Student: The target is the ribosomal protein L7/L12 C-terminal domain-containing protein from Corynebacterium, possibly just one domain of it. Its sequence is: MFFHNAHDRDHLAHLEGRIHRLEATVSRQQQIIAELARRADLPPLEPRDLTPEDTLPDEVRALLDRGREIAAIKRYRELTGAGLRAAKETIDRAQGKG

The starting design, an 86-residue minibinder, is: SMTILEQLIENAEKSVAVLRRQGQREAAQTAQDLLDLARGAPPTDENVAILIELRQEFFASQDNPGLDQLERDLEAIAAEFRRQIA

Predicted complex (target, then binder):
Amino acid sequence: MFFHNAHDRDHLAHLEGRIHRLEATVSRQQQIIAELARRADLPPLEPRDLTPEDTLPDEVRALLDRGREIAAIKRYRELTGAGLRAAKETIDRAQGKG
Amino acid sequence: SMTILEQLIENAEKSVAVLRRQGQREAAQTAQDLLDLARGAPPTDENVAILIELRQEFFASQDNPGLDQLERDLEAIAAEFRRQIA
């Protein structure tokens, strides 16, 4: 009796490998950006300057600006695939609820 | 004194506490997140529709005995929202 999930586990391992490579690429890019900023005599970048938390989709930000928080959470989940908890936390941070 | 909606939410939080004591921490946390959204939501047609959709997603994703009381609690909350809109 073979494990029926062998192909599923191979897909998960493949995706995990792609995620790790993407994470390494982002880390390398952050190092390059920091070096370029240093060479240009710019202030050092804060980690939050490189974190995408301030890059809410324009549609989600527009909903928040109109006070439609629950609609913003729904739309954020639709656009990003985030779970409810993660979406709520992201929206709360964007509004300074913290 | 507390509004009817606030009382219904507090009753639902007791059901969430039961889930936590049963070791169903992820389900309990998701249910509490729904209750927190309901507590803060103005009673509009848009918010009611979204909260009902999120409730349906929650129960569709759960294979969890003991959710019957929580389901009844969430139905009561939805009914109160509809009453306040009408």

Where do they meet?

Tutor: At a mostly helical site, where the target presents nonpolar I70, A71, I73 and L84 among positively charged R68, K74, R77, R85 and K88. The binder faces it with helices 2 and 3. Every structure and change in binding here is computed, not measured.

Student: Do D33K and E57K together make the starting design a weaker binder?

Tutor: Yes, far weaker in prediction. The binder's D33 and E57 form salt bridges with target R85 and R77, and the mutant has no reliable pose. Lysines probably repel those arginines, though their separate effects are unknown.

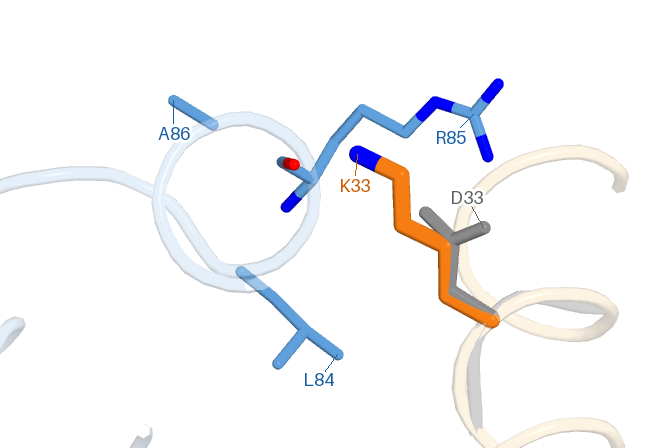
D33K is overlaid on the earlier pose near target L84, R85 and A86, with the old side chain gray, the new one orange and target residues blue. The close-ups each come from a single predicted structure, whose polar contacts are dashed; the text follows the consensus of the predictions, so the two can differ.

Student: How do L37E and N47F affect the favourability of binding?

Tutor: It is predicted to drop sharply. Binder L37 rests against target L84 and K88, and binder N47 against target I70; with both replaced, the docking is uncertain. Burying a charge, adding a bulky ring, or both could be responsible.

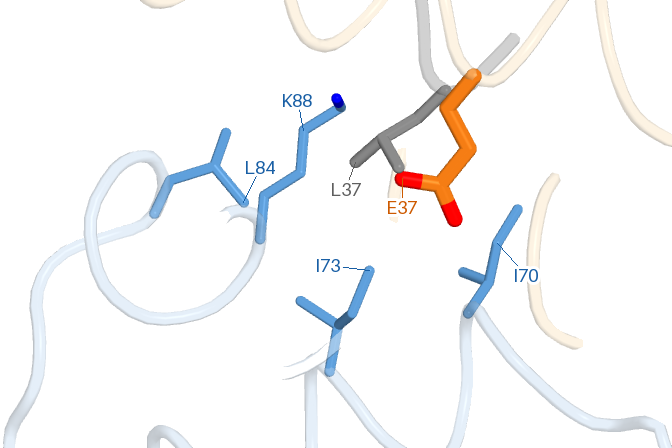
L37E is overlaid on the earlier pose near target I70, I73, L84 and K88.

Student: Would L54F be a gain or a loss?

Tutor: A large predicted gain, making this the running best. On helix 3, the leucine reaches only target L84, whereas phenylalanine also meets I73, K74 and R77. The ring probably covers more nonpolar surface, including the carbon stems of the charged residues.

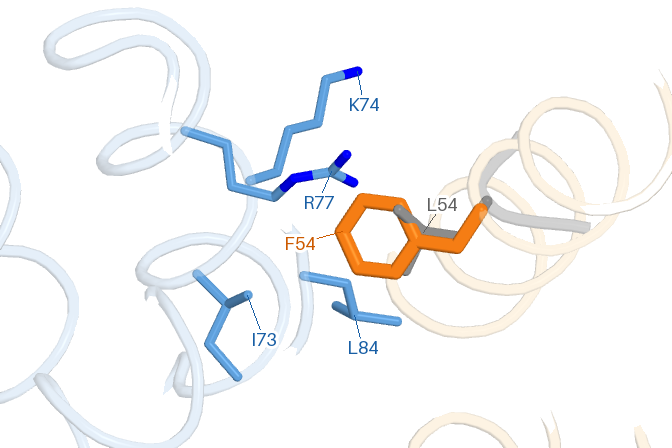
L54F is shown with target I73, K74, R77 and L84.

Student: Does adding L34A weaken binding?

Tutor: No, predicted binding is stronger, and this becomes the running best. The helix 2 leucine lies against target L84, which alanine only grazes. The reduced contact does not itself explain the gain.

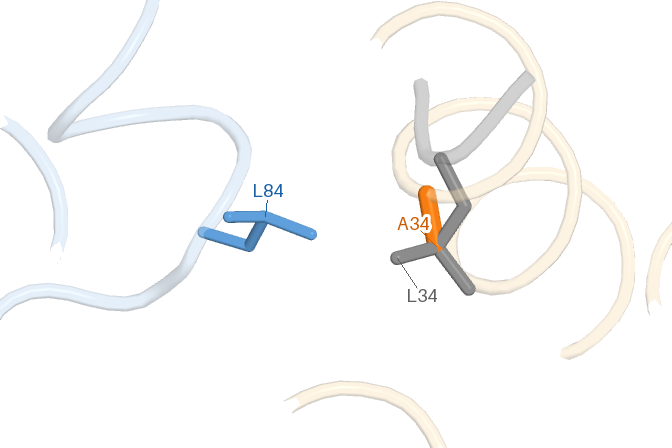
L34A is shown with target L84.

Student: What do I9V and D33T do to favourability?

Tutor: It falls steeply in the model, and no dependable pose remains. Binder I9, on helix 1, has no lasting target contact, while D33 pairs with target R85. Altered packing within the binder or the lost charge might matter, but this pair cannot separate them.

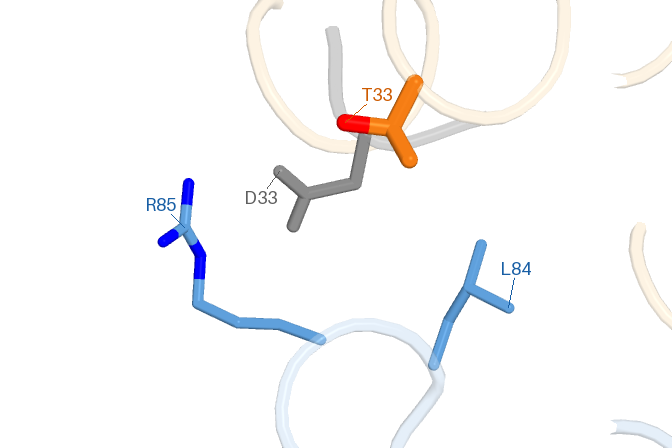
D33T is overlaid on the earlier pose near target L84 and R85.

Student: Is E46F a gain or a loss?

Tutor: A large predicted loss. Binder E46, on helix 3, makes a salt bridge with target R68. Phenylalanine cannot, which may be why the mutant has no clear placement.

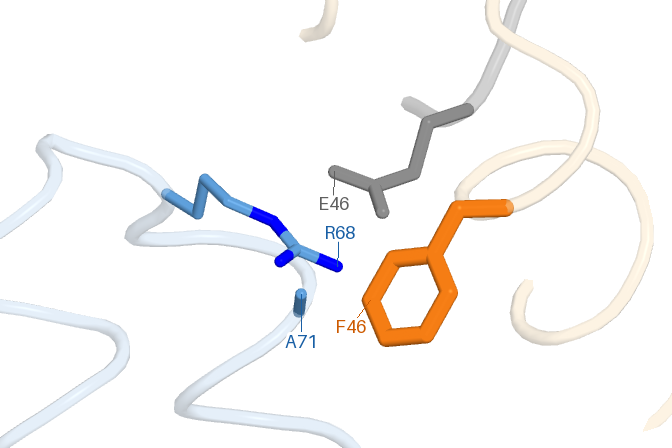
E46F is overlaid on the earlier pose near target R68 and A71.

Student: Do A28E and D33T make a weaker binder?

Tutor: No, a stronger one by prediction, and both join the running best. On helix 2, T33 gives up the salt bridge but touches target L84 and K88 as well as R85. Binder Q29 gains a hydrogen bond to target R85, and binder L51 now meets target I70. Position 28 has no regular target contact before or after. Neither substitution earns the credit alone, but the bridge from 33 is evidently dispensable here.

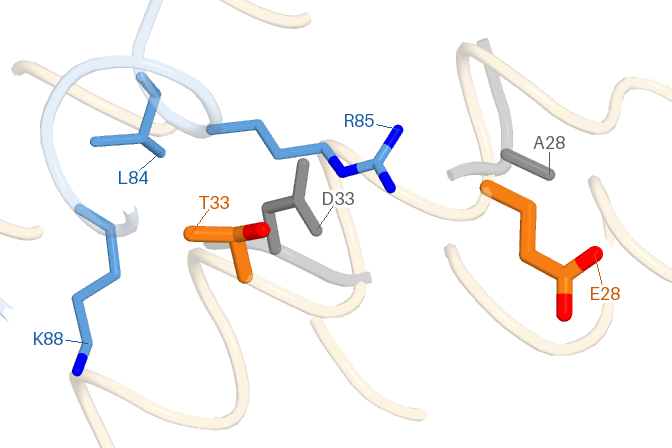
D33T and A28E are shown with target L84, R85 and K88.

Student: How does favourability respond to L37Q?

Tutor: It is computed to go far down. In the running best, L37 nestles against target I70, I73 and K88; with glutamine, no convincing complex emerges. A polar amide probably suits that greasy patch poorly.

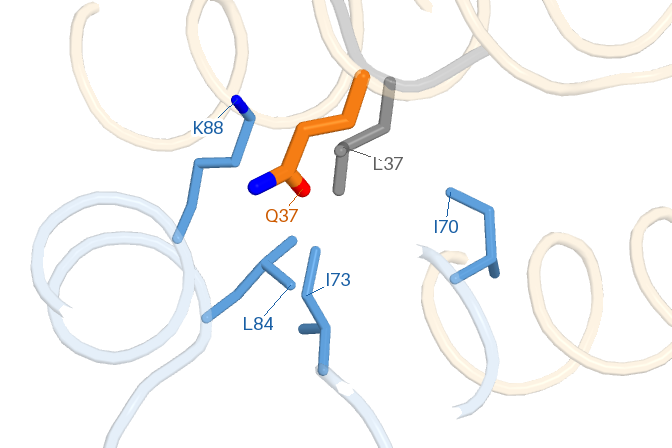
L37Q is overlaid on the earlier pose near target I70, I73, L84 and K88.

Student: Would N47W help or hurt?

Tutor: It hurts predicted binding badly. Binder N47, on helix 3, sits against target I70, and tryptophan leaves the pose unresolved. There may be too little room for a ring.

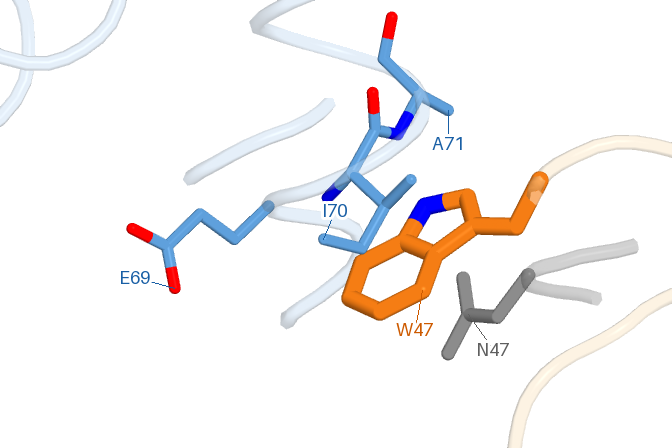
N47W is overlaid on the earlier pose near target E69, I70 and A71.

Student: Does G40S weaken binding?

Tutor: No, predicted binding is about the same, so it is not kept. Neither residue at this helix 2 position holds a contact with the target.

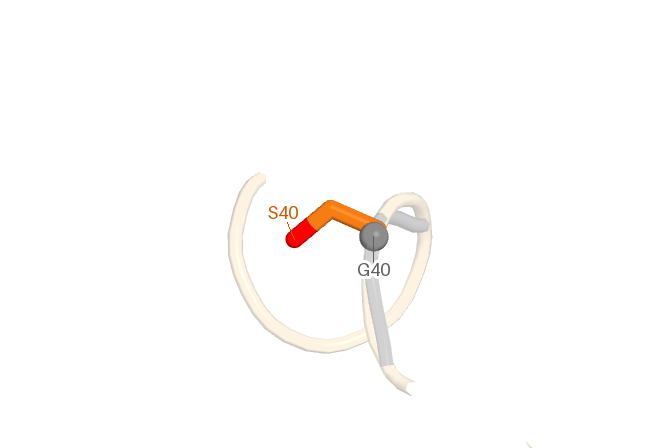
G40S is shown with no target residue close enough to draw.

Student: How is favourability affected by L51I?

Tutor: Hardly at all in the model, so L51 stays. Both side chains reach target I70 from helix 3, and their similar size and greasiness seem to serve equally.

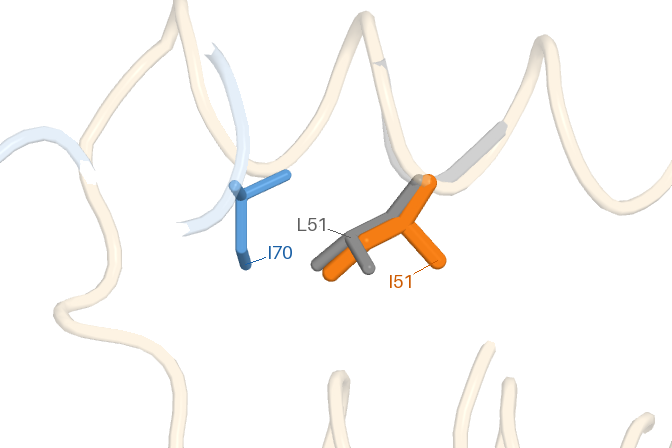
L51I is shown with target I70.

Student: Are N47I and E57W together a gain or a loss?

Tutor: A heavy predicted loss. Binder N47 touches target I70 and binder E57 pairs with target R77, but the mutant cannot be placed reliably. Losing the salt bridge is a plausible cause, though the branched isoleucine may contribute.

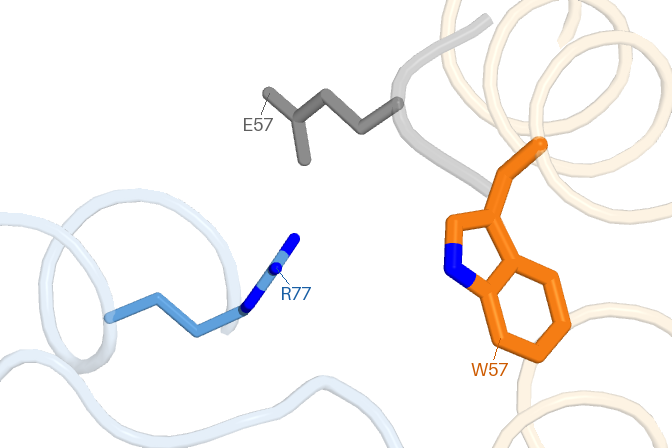
E57W is overlaid on the earlier pose near target R77.

Student: Is the binder weaker with E46D?

Tutor: No, expected binding is essentially unchanged, and E46 stays. Aspartate keeps the salt bridge to target R68, suggesting that charge matters more than length here.

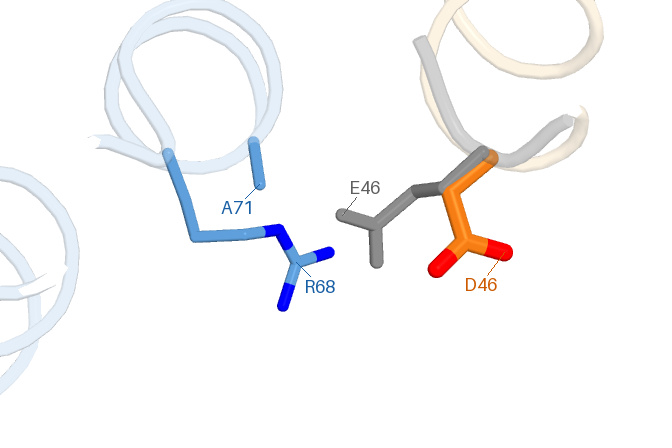
E46D is shown with target R68 and A71.

Student: What happens to favourability with S15T?

Tutor: It stays about level in prediction, so the running best stands. On helix 1, neither serine nor threonine engages the target steadily.

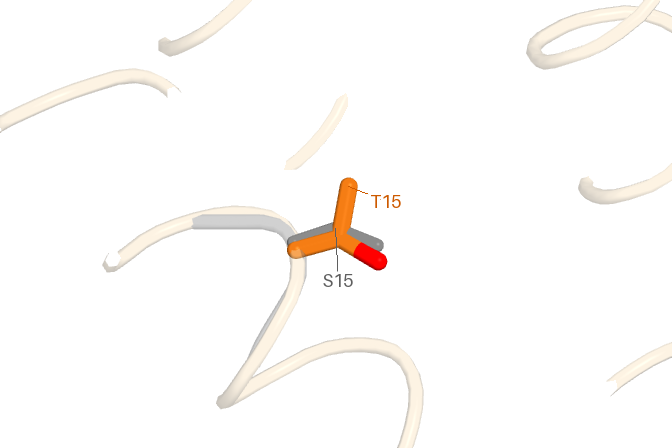
S15T is shown with no target residue close enough to draw.

Student: Would E46I be a gain or a loss?

Tutor: A large modelled loss. Isoleucine cannot make the salt bridge to target R68, and the docking becomes doubtful. Taken with phenylalanine and aspartate, this suggests the position needs an acid.

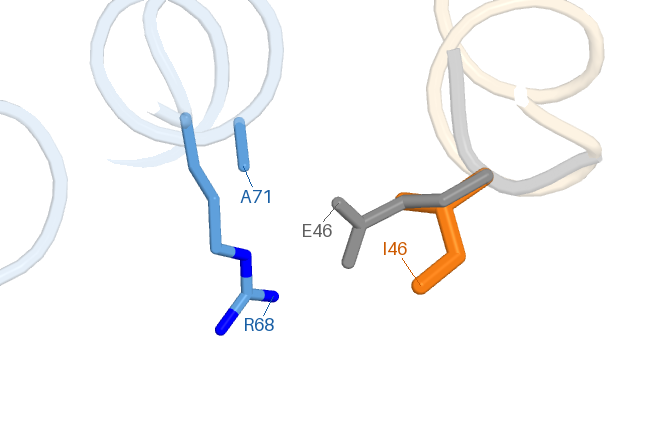
E46I is overlaid on the earlier pose near target R68 and A71.

Student: Does Q29E make binding weaker?

Tutor: No, it is predicted to be much the same, and Q29 stays. This helix 2 residue still leans on target R85, exchanging a hydrogen bond for a salt bridge, apparently an even trade.

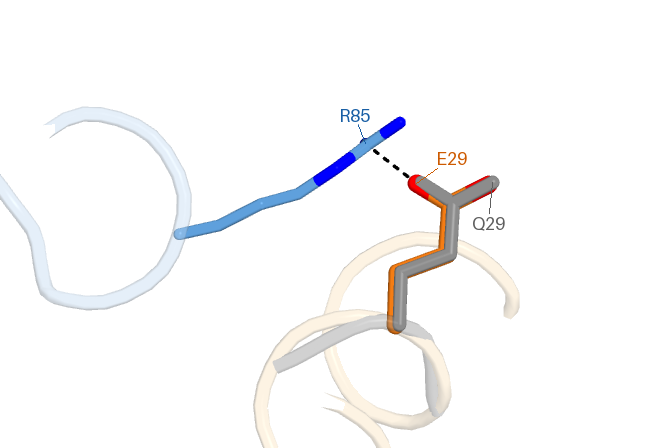
Q29E is shown with target R85.

Student: How does A34I affect favourability?

Tutor: It is nearly unaffected in the model, so A34 stays. Isoleucine restores fuller contact with target L84, and binder E26 gains a salt bridge to target R85, but binder L37 loses target I70. These changes may cancel. Since isoleucine is tolerated, size alone cannot explain alanine's advantage over leucine.

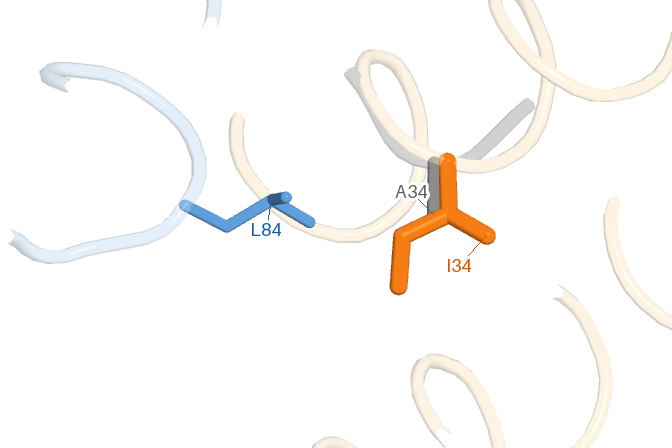
A34I is shown with target L84.

Student: Does binding gain or lose from E57N?

Tutor: It is predicted to lose greatly. The helix 3 glutamate pairs with target R77, and the shorter, neutral asparagine yields no trustworthy pose. This single substitution points to the salt bridge, consistent with both double mutants that replace E57.

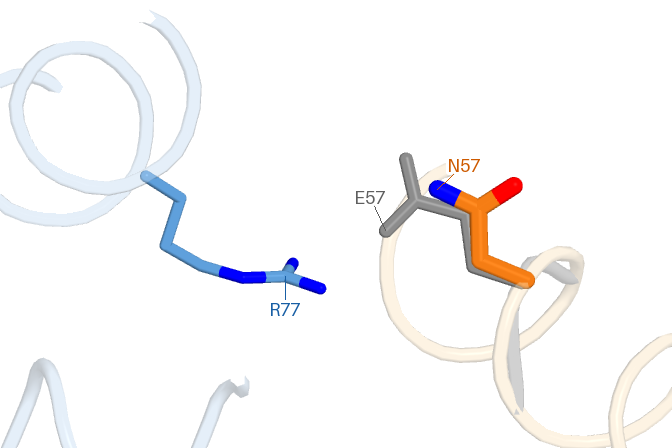
E57N is overlaid on the earlier pose near target R77.

Student: Does E53N make a weaker binder?

Tutor: Yes, much weaker by prediction. Binder E53, on helix 3, forms a salt bridge with target K74, whereas asparagine keeps no stable contact and the binder shifts. That charge pair probably helps hold the helix in place.

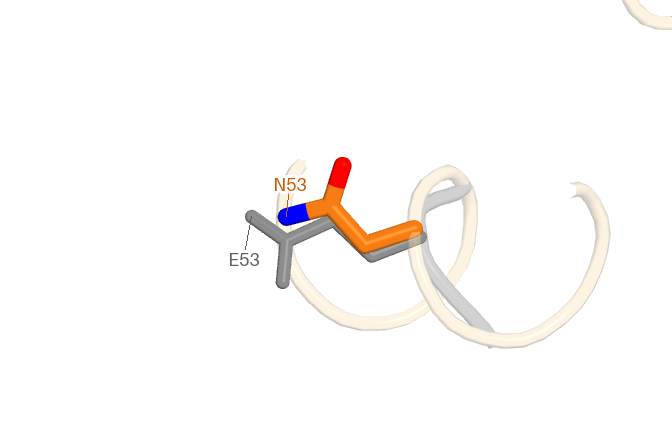
E53N is shown with the old binder overlaid on the new pose and no target residue close enough to draw.

Student: Which design is best overall?

Tutor: The one carrying A28E, D33T, L34A and L54F. It is predicted to bind far better than the start, with a confidently modelled interface. Its sequence is: SMTILEQLIENAEKSVAVLRRQGQREAEQTAQTALDLARGAPPTDENVAILIEFRQEFFASQDNPGLDQLERDLEAIAAEFRRQIA

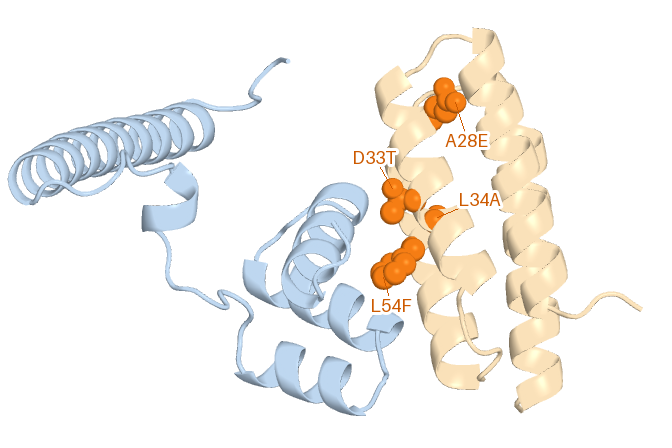
The whole final complex is shown with the target pale blue, the binder pale orange and side chains that differ from the start as orange spheres.

Student: So what does this target want from a binder?

Tutor: The predictions favour nonpolar packing supported by acids. On binder helix 3, E46, E53 and E57 pair with target R68, K74 and R77 respectively, and aspartate also serves at 46. An aromatic F54 covers target I73, K74 and L84. Binder I50, never varied, lies on target I70, A71 and K74, while binder N47 and either leucine or isoleucine at 51 also meet I70.

On helix 2, they favour leucine at 37 against target I70, I73 and K88, and alanine or isoleucine at 34. Glutamine or glutamate at 29 suits target R85, and threonine at 33 does well in company with E28.

They disfavour removing or reversing the negative charge at 46, 53 or 57, placing a polar side chain at 37, or putting a large ring at 47.